# An antibody Fv against a DjlA-type domain

## The starting design and how it sits

The target is a co-chaperone DjlA N-terminal domain-containing protein from Cytophagales, possibly just one domain of it.

Target sequence: MSENIVLVQALAELAYSIALADGELEEKEKKAFNQIIESELGKSAWTAKNRFAILEERITPNVEQSYKFAMFAIKMNKKDFSPAMKQKYINVIERIAASIEGLRNTEKTLIDRFKKEVEMI

Starting heavy and light chains: VH: QVQLVQSGAEVKKPGSSVKVSCKASGGSFSDYAVSWVRQAPGQGLEWMGGIIVIYDAANYAQKFQGRVTITADESTSTAYMELSSLRSEDTAVYYCARIENLRSSSSSNSTLVLGIWGQGTTVTVSS VL: QSALTQPASVSASPGQSITISCTGTSSDVGGYNPVSWYQQHPGKAPKLLIFDDSERPSGVSHRFSGSKSGNTASLTISGLQAEDEADYYCASRGVNRETVFGTGTKVTVL

Structure prediction before any mutation:
């Protein structure tokens, strides 16, 4: 039962950057995050949800700060970041973006950036 | 083998600025994340902010937002913290510390900690 | 702005054991955020003593142990020695983010 807490928190940072990409975080975006995290992460969901809440309530990073921290955390934990985990992270952030109503070019751009940059790690 | 060596003590007047350096040796500086922590006389440790060197990504504690600037120079392997509009309550020892990713020996958990510290720089703000 | 709560001081005789508490909230200590502990001798930089709630880095004596329950983390020093006289700080919510330090505990060896 291996849980890399830093990597789970990195997913929360990444998801936060996507949810914030088009402006202020709204209640429906937070609800969508929680539902998607529960379905994708199972027992690790608490760690991700707790980190997301701390980001929103205490740290309040901007999009770039949150994204770059996620990339740093993944880079430091490359040995634990399997191809399966990479695909899961992509699936999660795509689902979060899709749950936000309307077409969001900024979210798509950020997801495309992640897909490209994560292959270079 | 990794070491952080900070610049020497400073005496400053209120309203001025101070810039403390933190020179790294060992490892690849681009892979560093550096935190700055201060400690006023007789007081506890207070996190000020940090920087992820490779991404030039700085972040700051809310208390210092607007007065602190944290930078890194890869060509000299040196991180900097500049605190402006100094007041007497900014009198403190200022530390830099490198973030380390440590893996638990009893599990596969990883955690980020302040693993390597500079020696500290005393900044005294007085009229 | 909320420091984690620690006792201001603890004292005991050589050979005894002491426990230092570190109390936070569900958003830090109780929120699945690993707790670390730092030892600081007078005039010196802090040194990492415990990480991931209970793990000792290489070179740290087995006399130091950490635990966590709910919103409270604990550091225990067994077989107290003169060199253990120092200030001790807990920390939570990770590093290079809004790290929350404890208020600090001065340990005195009588």
């Amino acid at each position: 039962m291996s849980e890399n807490i830093v990597l789970v928190q990195a997913l929360a940072e990444l998801a936060y950057s996507i949810a914030l990409a088009d402006g202020e975080l709204e209640e429906k975006e937070k609800k969508a995050f929680n539902q998607i995290i529960e379905s994708e992460l199972g027992k690790s969901a608490w760690t991700a949800k707790n980190r997301f809440a701390i980001l929103e309530e205490r740290i309040t990073p901007n999009v770039e700060q949150s994204y770059k921290f996620a990339m740093f955390a993944i880079k430091m934990n490359k040995k634990d970041f399997s191809p399966a985990m990479k695909q899961k992270y992509i699936n999660v952030i795509e689902r979060i973006a899709a749950s936000i109503e309307g077409l969001r070019n900024t979210e798509k751009t950020l997801i495309d950036r992640f897909k490209k940059e994560v292959e270079m790690i | 083998q990794v070491q952080l060596v900070q610049s020497g003590a400073e005496v400053k007047k209120p309203g001025s600025s101070v810039k403390v350096s933190c020179k790294a040796s060992g490892g690849s500086f681009s892979d560093y994340a550096v935190s700055w922590v201060r400690q006023a006389p007789g007081q506890g440790l207070e996190w000020m902010g940090g920087i992820i060197v490779i991404y030039d990504a700085a972040n700051y504690a809310q208390k210092f937002q607007g007065r602190v600037t944290i930078t890194a120079d890869e060509s000299t392997s040196t991180a900097y913290m500049e605190l402006s509009s100094l007041r007497s309550e900014d009198t403190a020892v200022y530390y830099c510390a490198r973030i380390e990713n440590l893996r638990s020996s009893s599990s596969s958990n990883s955690t980020l900690v302040l693993g390597i510290w500079g020696q500290g720089t005393t900044v005294t703000v007085s009229s | 702005q909320s420091a984690l709560t620690q006792p201001a001081s603890v004292s005991a005789s050589p050979g005894q054991s002491i426990t230092i508490s570190c109390t936070g909230t569900s958003s830090d200590v109780g929120g699945y955020n690993p707790v670390s502990w730092y030892q600081q001798h007078p005039g010196k930089a802090p040194k990492l003593l415990i990480f991931d709630d209970s793990e000792r880095p290489s070179g740290v004596s087995h006399r130091f142990s950490g635990s966590k329950s709910g919103n409270t983390a604990s550091l225990t020093i067994s077989g107290l020695q003169a060199e253990d006289e120092a200030d001790y700080y807990c920390a939570s919510r990770g590093v290079n983010r809004e790290t929350v330090f404890g208020t600090g505990t001065k340990v005195t060896v009588l």

Residues are numbered sequentially along each chain, not by an antibody scheme. All structures and binding outcomes here come from computation, not measurement.

The heavy chain lies along a target helix, with A33, I52, Y55 and A57 covering the patch formed by target K68, F69, M71 and F72. Its CDR-H3 loop reaches target M76, N77 and D80 and the target's N-terminus. The light chain meets target W46, T47 and N50 through CDR-L1, and target E13 and R58 through CDR-L3.

Each variant is compared with the parent sequence, meaning the best design up to that point.

## CDR-H3 and CDR-L1

Heavy-chain S110→G greatly reduces predicted binding. The serine hydrogen-bonds to target N4 and N77, whereas the glycine variant yields no reliable bound model. Glycine removes the hydroxyl and frees the backbone, either of which could unsettle the loop.

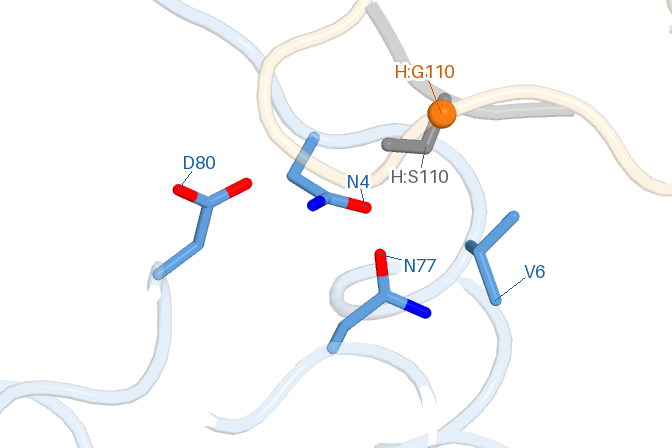
Heavy-chain S110→G laid onto the parent's pose near target N4, V6, N77 and D80, with the old side chain gray, the new one orange and target residues blue. Here and below, any dashes link polar atoms that lie close in one sampled model; the discussion ignores those that don't recur across predictions.

The binder with light-chain Y32→M is predicted to underperform the parent sequence. Tyrosine rests against target W46 and T47, while methionine keeps only W46. A flexible chain may be a poorer partner for tryptophan than a flat ring is.

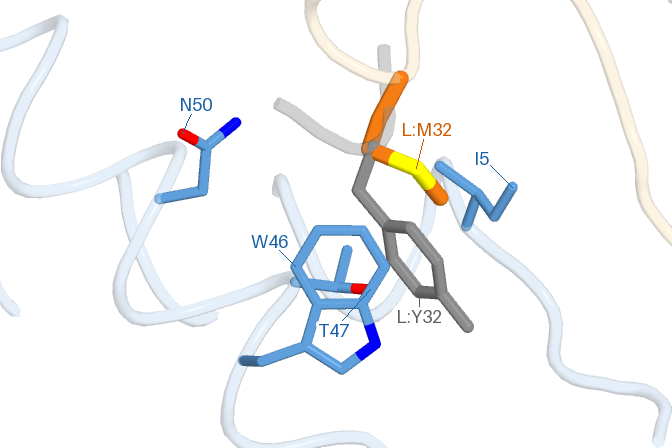
Light-chain Y32→M with target I5, W46, T47 and N50.

Modelling places heavy-chain T111→I far below the parent sequence. Either residue only grazes target V6, and the variant even adds packing between heavy-chain N109 and target I5. The contacts do not explain the loss, though the threonine may help shape the loop.

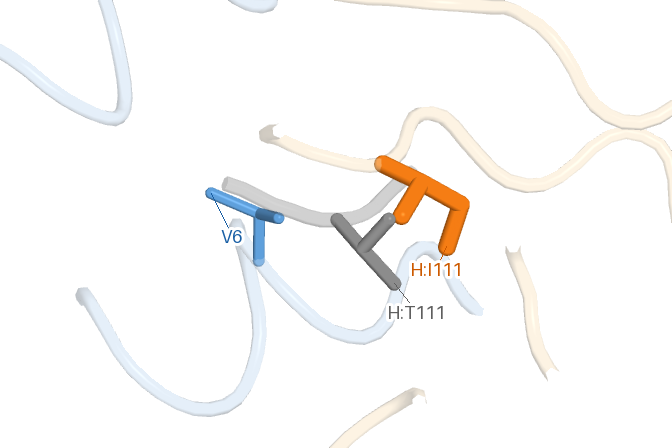
Heavy-chain T111→I beside target V6.

Heavy-chain R103→Q sharply weakens predicted affinity. Arginine forms a salt bridge with target D80, and with glutamine the complex cannot be modelled with confidence. Glutamine is polar but shorter and neutral, which suggests that this site needs charge, reach or both.

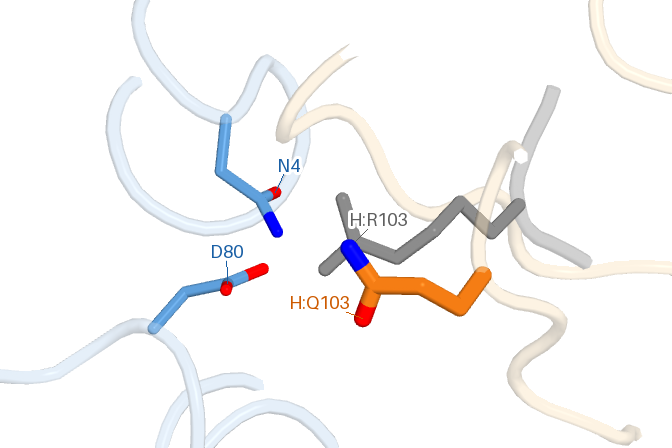
Heavy-chain R103→Q with target N4 and D80.

When heavy-chain N101→D is introduced, computed binding declines steeply. Asparagine packs against target M76 and hydrogen-bonds to its backbone and to target N77. The aspartate variant has no dependable pose. Aspartate is nearly the same shape, but it cannot donate a hydrogen bond and brings a charge into a close fit, so the neutral amide probably matters.

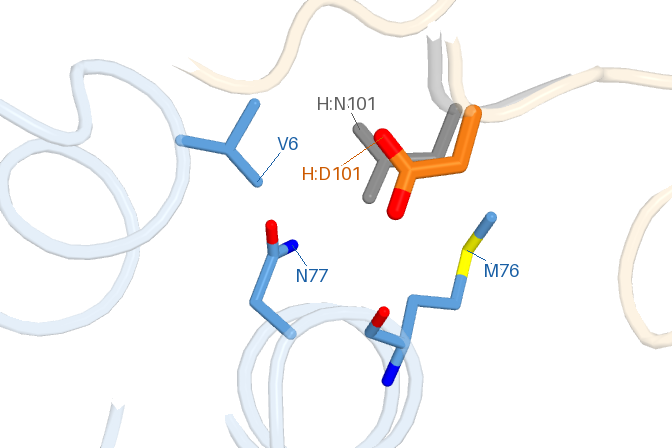
Heavy-chain N101→D laid onto the parent's pose near target V6, M76 and N77.

## CDR-L3 and the helix from target K68 to N77

Light-chain E98→D improves predicted binding and becomes part of the parent sequence. Glutamate forms a salt bridge with target R58, while the shorter aspartate gives that up and lies against target I59. Elsewhere, heavy-chain N109 now packs against target I5 and hydrogen-bonds to its backbone, and light-chain N33 gains a hydrogen bond to target Q9. The shorter side chain may let the whole Fv settle differently, with gains that outweigh the lost salt bridge.

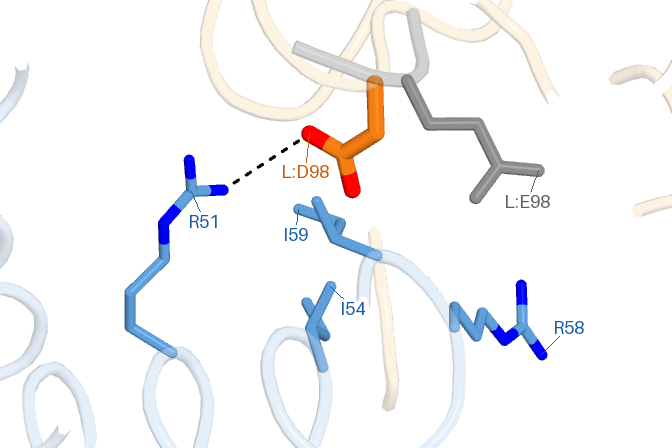
Light-chain E98→D with target R51, I54, R58 and I59.

The binder with heavy-chain Y55→F is expected to match the parent sequence, so tyrosine stays. Both residues pack against target K68, M71 and F72 and make a backbone hydrogen bond to K68. Light-chain R93 loses its contact with target I54, at no evident cost. The ring appears to do the work here, with little help from the hydroxyl.

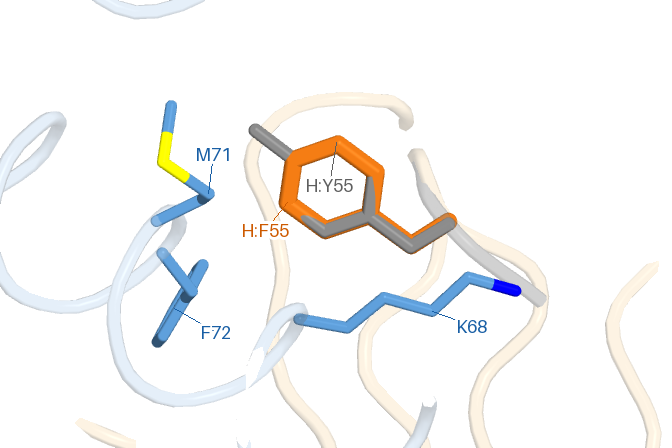
Heavy-chain Y55→F against target K68, M71 and F72.

Heavy-chain N101→H ranks far below the parent sequence in predicted binding. In place of asparagine's contacts with target M76 and N77, there is no trustworthy bound arrangement. Histidine can donate a hydrogen bond, but its ring is bulkier and presents its polar atoms differently. Together with the aspartate result, this suggests that both size and bonding pattern count.

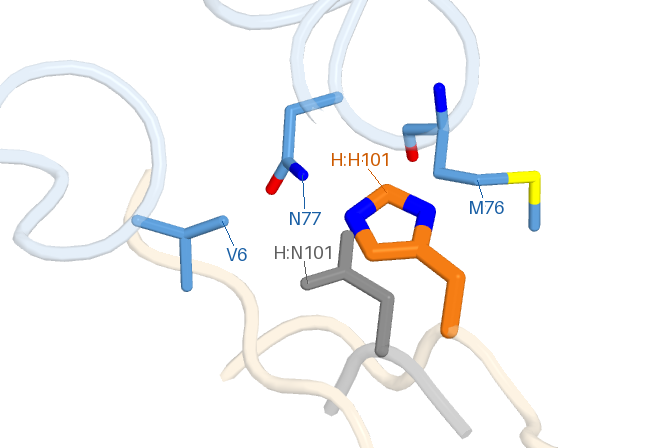
Heavy-chain N101→H with target V6, M76 and N77.

Light-chain R97→D greatly weakens predicted affinity. In the parent, arginine forms a salt bridge with target E13 and lies along target I59, P61 and F69, despite the nearby positive charge of target R51. The aspartate variant cannot be placed confidently. It likely loses both the attraction to E13 and the packing that a long side chain supplies.

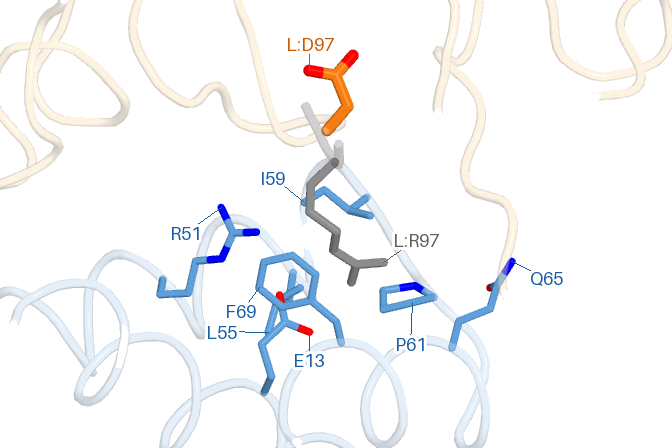
Light-chain R97→D laid onto the parent's pose among target E13, R51, L55, I59, P61, Q65 and F69.

## CDR-L1 and the site at target M76

With light-chain N33→V, modelled binding declines. Asparagine hydrogen-bonds to target Q9 and N50, which valine merely brushes. These amide partners seem to need a polar side chain, and valine offers little packing in exchange.

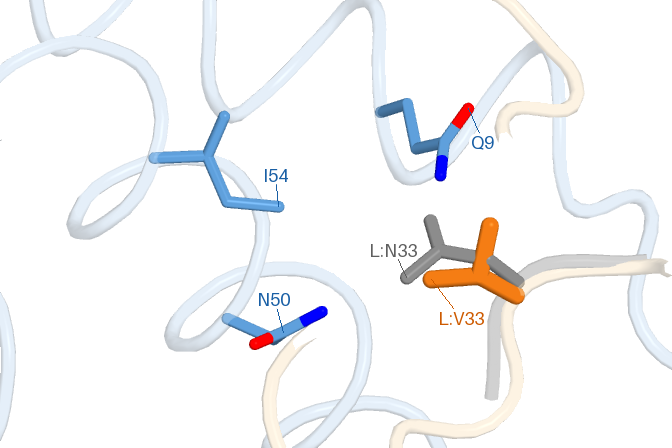
Light-chain N33→V with target Q9, N50 and I54.

Light-chain Y32→H does essentially nothing to predicted binding and is not carried forward. Histidine keeps tyrosine's contact with target W46 but loses T47, just as methionine does. Since only methionine is penalized, an aromatic ring against W46 probably matters more than reaching T47, although the two variants have different parents.

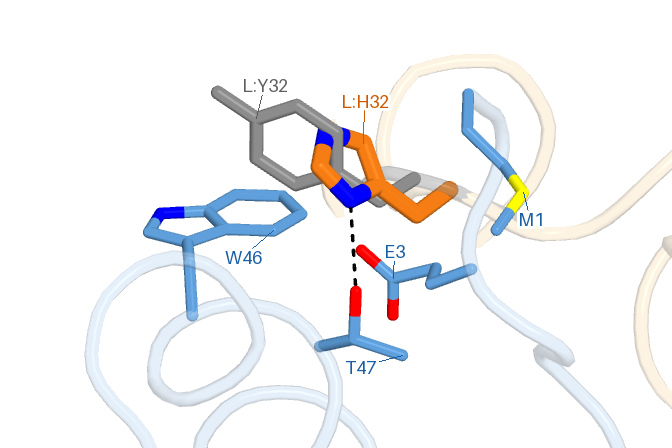
Light-chain Y32→H with target M1, E3, W46 and T47.

The binder with heavy-chain N101→D, now on the parent carrying light-chain D98, is predicted to underperform by a wide margin. Asparagine's contacts with target M76 and N77 again give way to an uncertain pose. The light-chain improvement does not appear to make up for losing this amide.

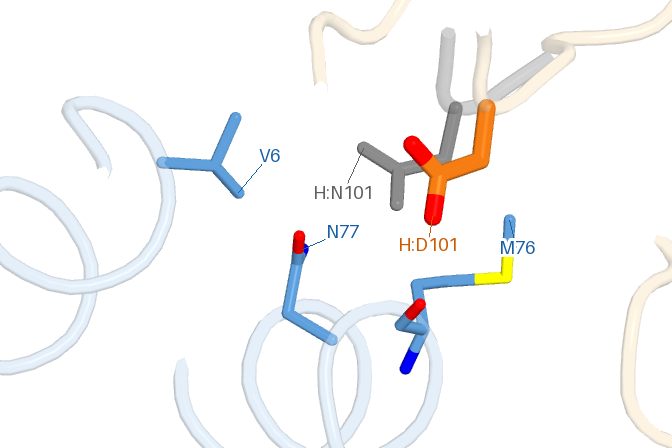
Heavy-chain N101→D laid onto this parent's pose beside target V6, M76 and N77.

## CDR-H2, CDR-L3 and the serines of CDR-H3

Computed binding puts heavy-chain A58→T above the parent sequence, and the change is kept. Alanine and threonine make the same backbone hydrogen bond to target Q65, so the contacts leave the gain unexplained. Threonine's branched side chain may steady the local backbone.

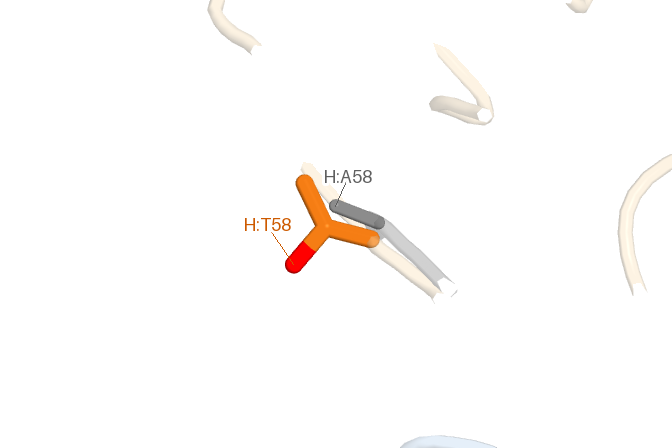
Heavy-chain A58→T, with no target residue close enough to be drawn.

Light-chain R97→G cuts predicted affinity severely. The salt bridge to target E13 and the packing against target P61 and F69 disappear, leaving only a faint touch on target I59. Light-chain S26 also loses a backbone hydrogen bond to target N50, and a regained bond from heavy-chain S110 to target N4 does not compensate. Glycine adds no negative charge, so the failure of both replacements points to the loss of arginine itself.

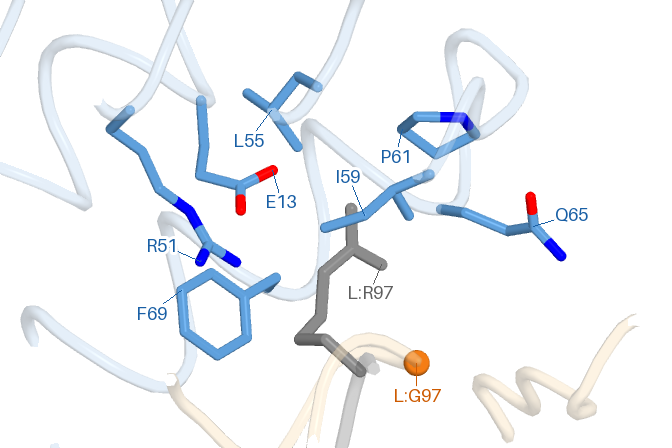
Light-chain R97→G among target E13, R51, L55, I59, P61, Q65 and F69.

When heavy-chain S107→T is introduced, predicted binding holds steady, and the parent keeps serine. Neither residue makes a lasting contact with the target, so the extra methyl group presumably has little to gain or disturb.

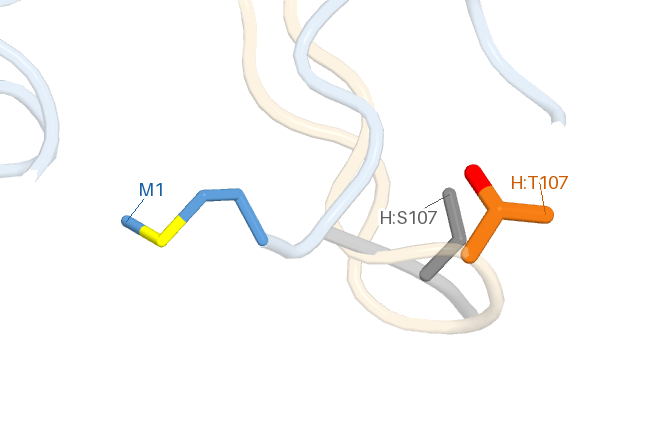
Heavy-chain S107→T near target M1.

Heavy-chain S108→G leaves predicted binding about the same and is not adopted. Serine hydrogen-bonds to the backbone of target S2, which glycine only skims. Meanwhile, heavy-chain S107 gains a backbone hydrogen bond to S2, and heavy-chain S110 bonds to target N4. Neighbors seem able to make up for this serine.

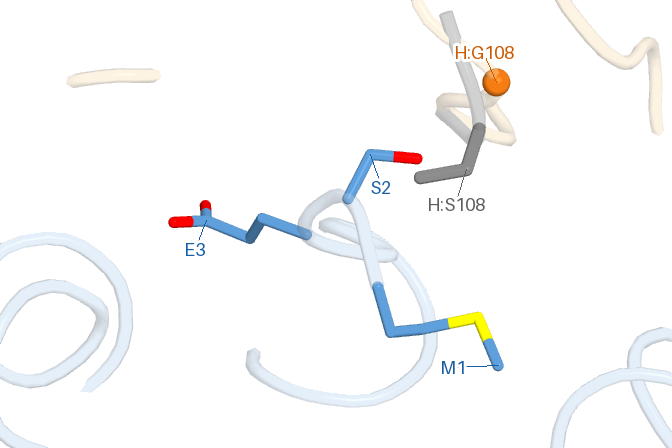
Heavy-chain S108→G with target M1, S2 and E3.

## What the interface asks of a binder

The best design carries light-chain E98→D and heavy-chain A58→T. Its interface is modelled with confidence, and its predicted binding is far better than that of the starting design.

Best design: VH: QVQLVQSGAEVKKPGSSVKVSCKASGGSFSDYAVSWVRQAPGQGLEWMGGIIVIYDATNYAQKFQGRVTITADESTSTAYMELSSLRSEDTAVYYCARIENLRSSSSSNSTLVLGIWGQGTTVTVSS VL: QSALTQPASVSASPGQSITISCTGTSSDVGGYNPVSWYQQHPGKAPKLLIFDDSERPSGVSHRFSGSKSGNTASLTISGLQAEDEADYYCASRGVNRDTVFGTGTKVTVL

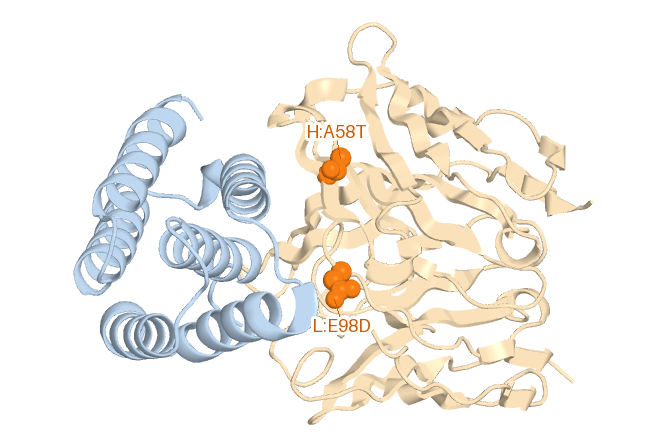
The whole final complex, with the target pale blue, the binder pale orange and the side chains that differ from the start as orange spheres.

The predictions favor precise polar contacts from CDR-H3: asparagine at heavy-chain 101 for target M76 and N77, serine at heavy-chain 110 for target N77, and arginine at heavy-chain 103 for target D80. On the light chain, they favor arginine at 97, which pairs with target E13 while packing against target I59, P61 and F69, and asparagine at 33 for target Q9 and N50.

Aromatic rings suit light-chain 32 against target W46 and heavy-chain 55 against target K68, M71 and F72, with some freedom in which ring is used. Heavy-chain A33, I52 and L112 supply further nonpolar packing around target F69, F72 and M76, though they are untested. Aspartate is preferred to glutamate at light-chain 98, and threonine to alanine at heavy-chain 58, while heavy-chain 107 and 108 tolerate the small changes tried.

The models argue against removing either of those arginines, adding charge or bulk at heavy-chain 101, and placing glycine at heavy-chain 110. They also disfavor nonpolar replacements at light-chain 33 and heavy-chain 111, even though the latter hardly meets the target.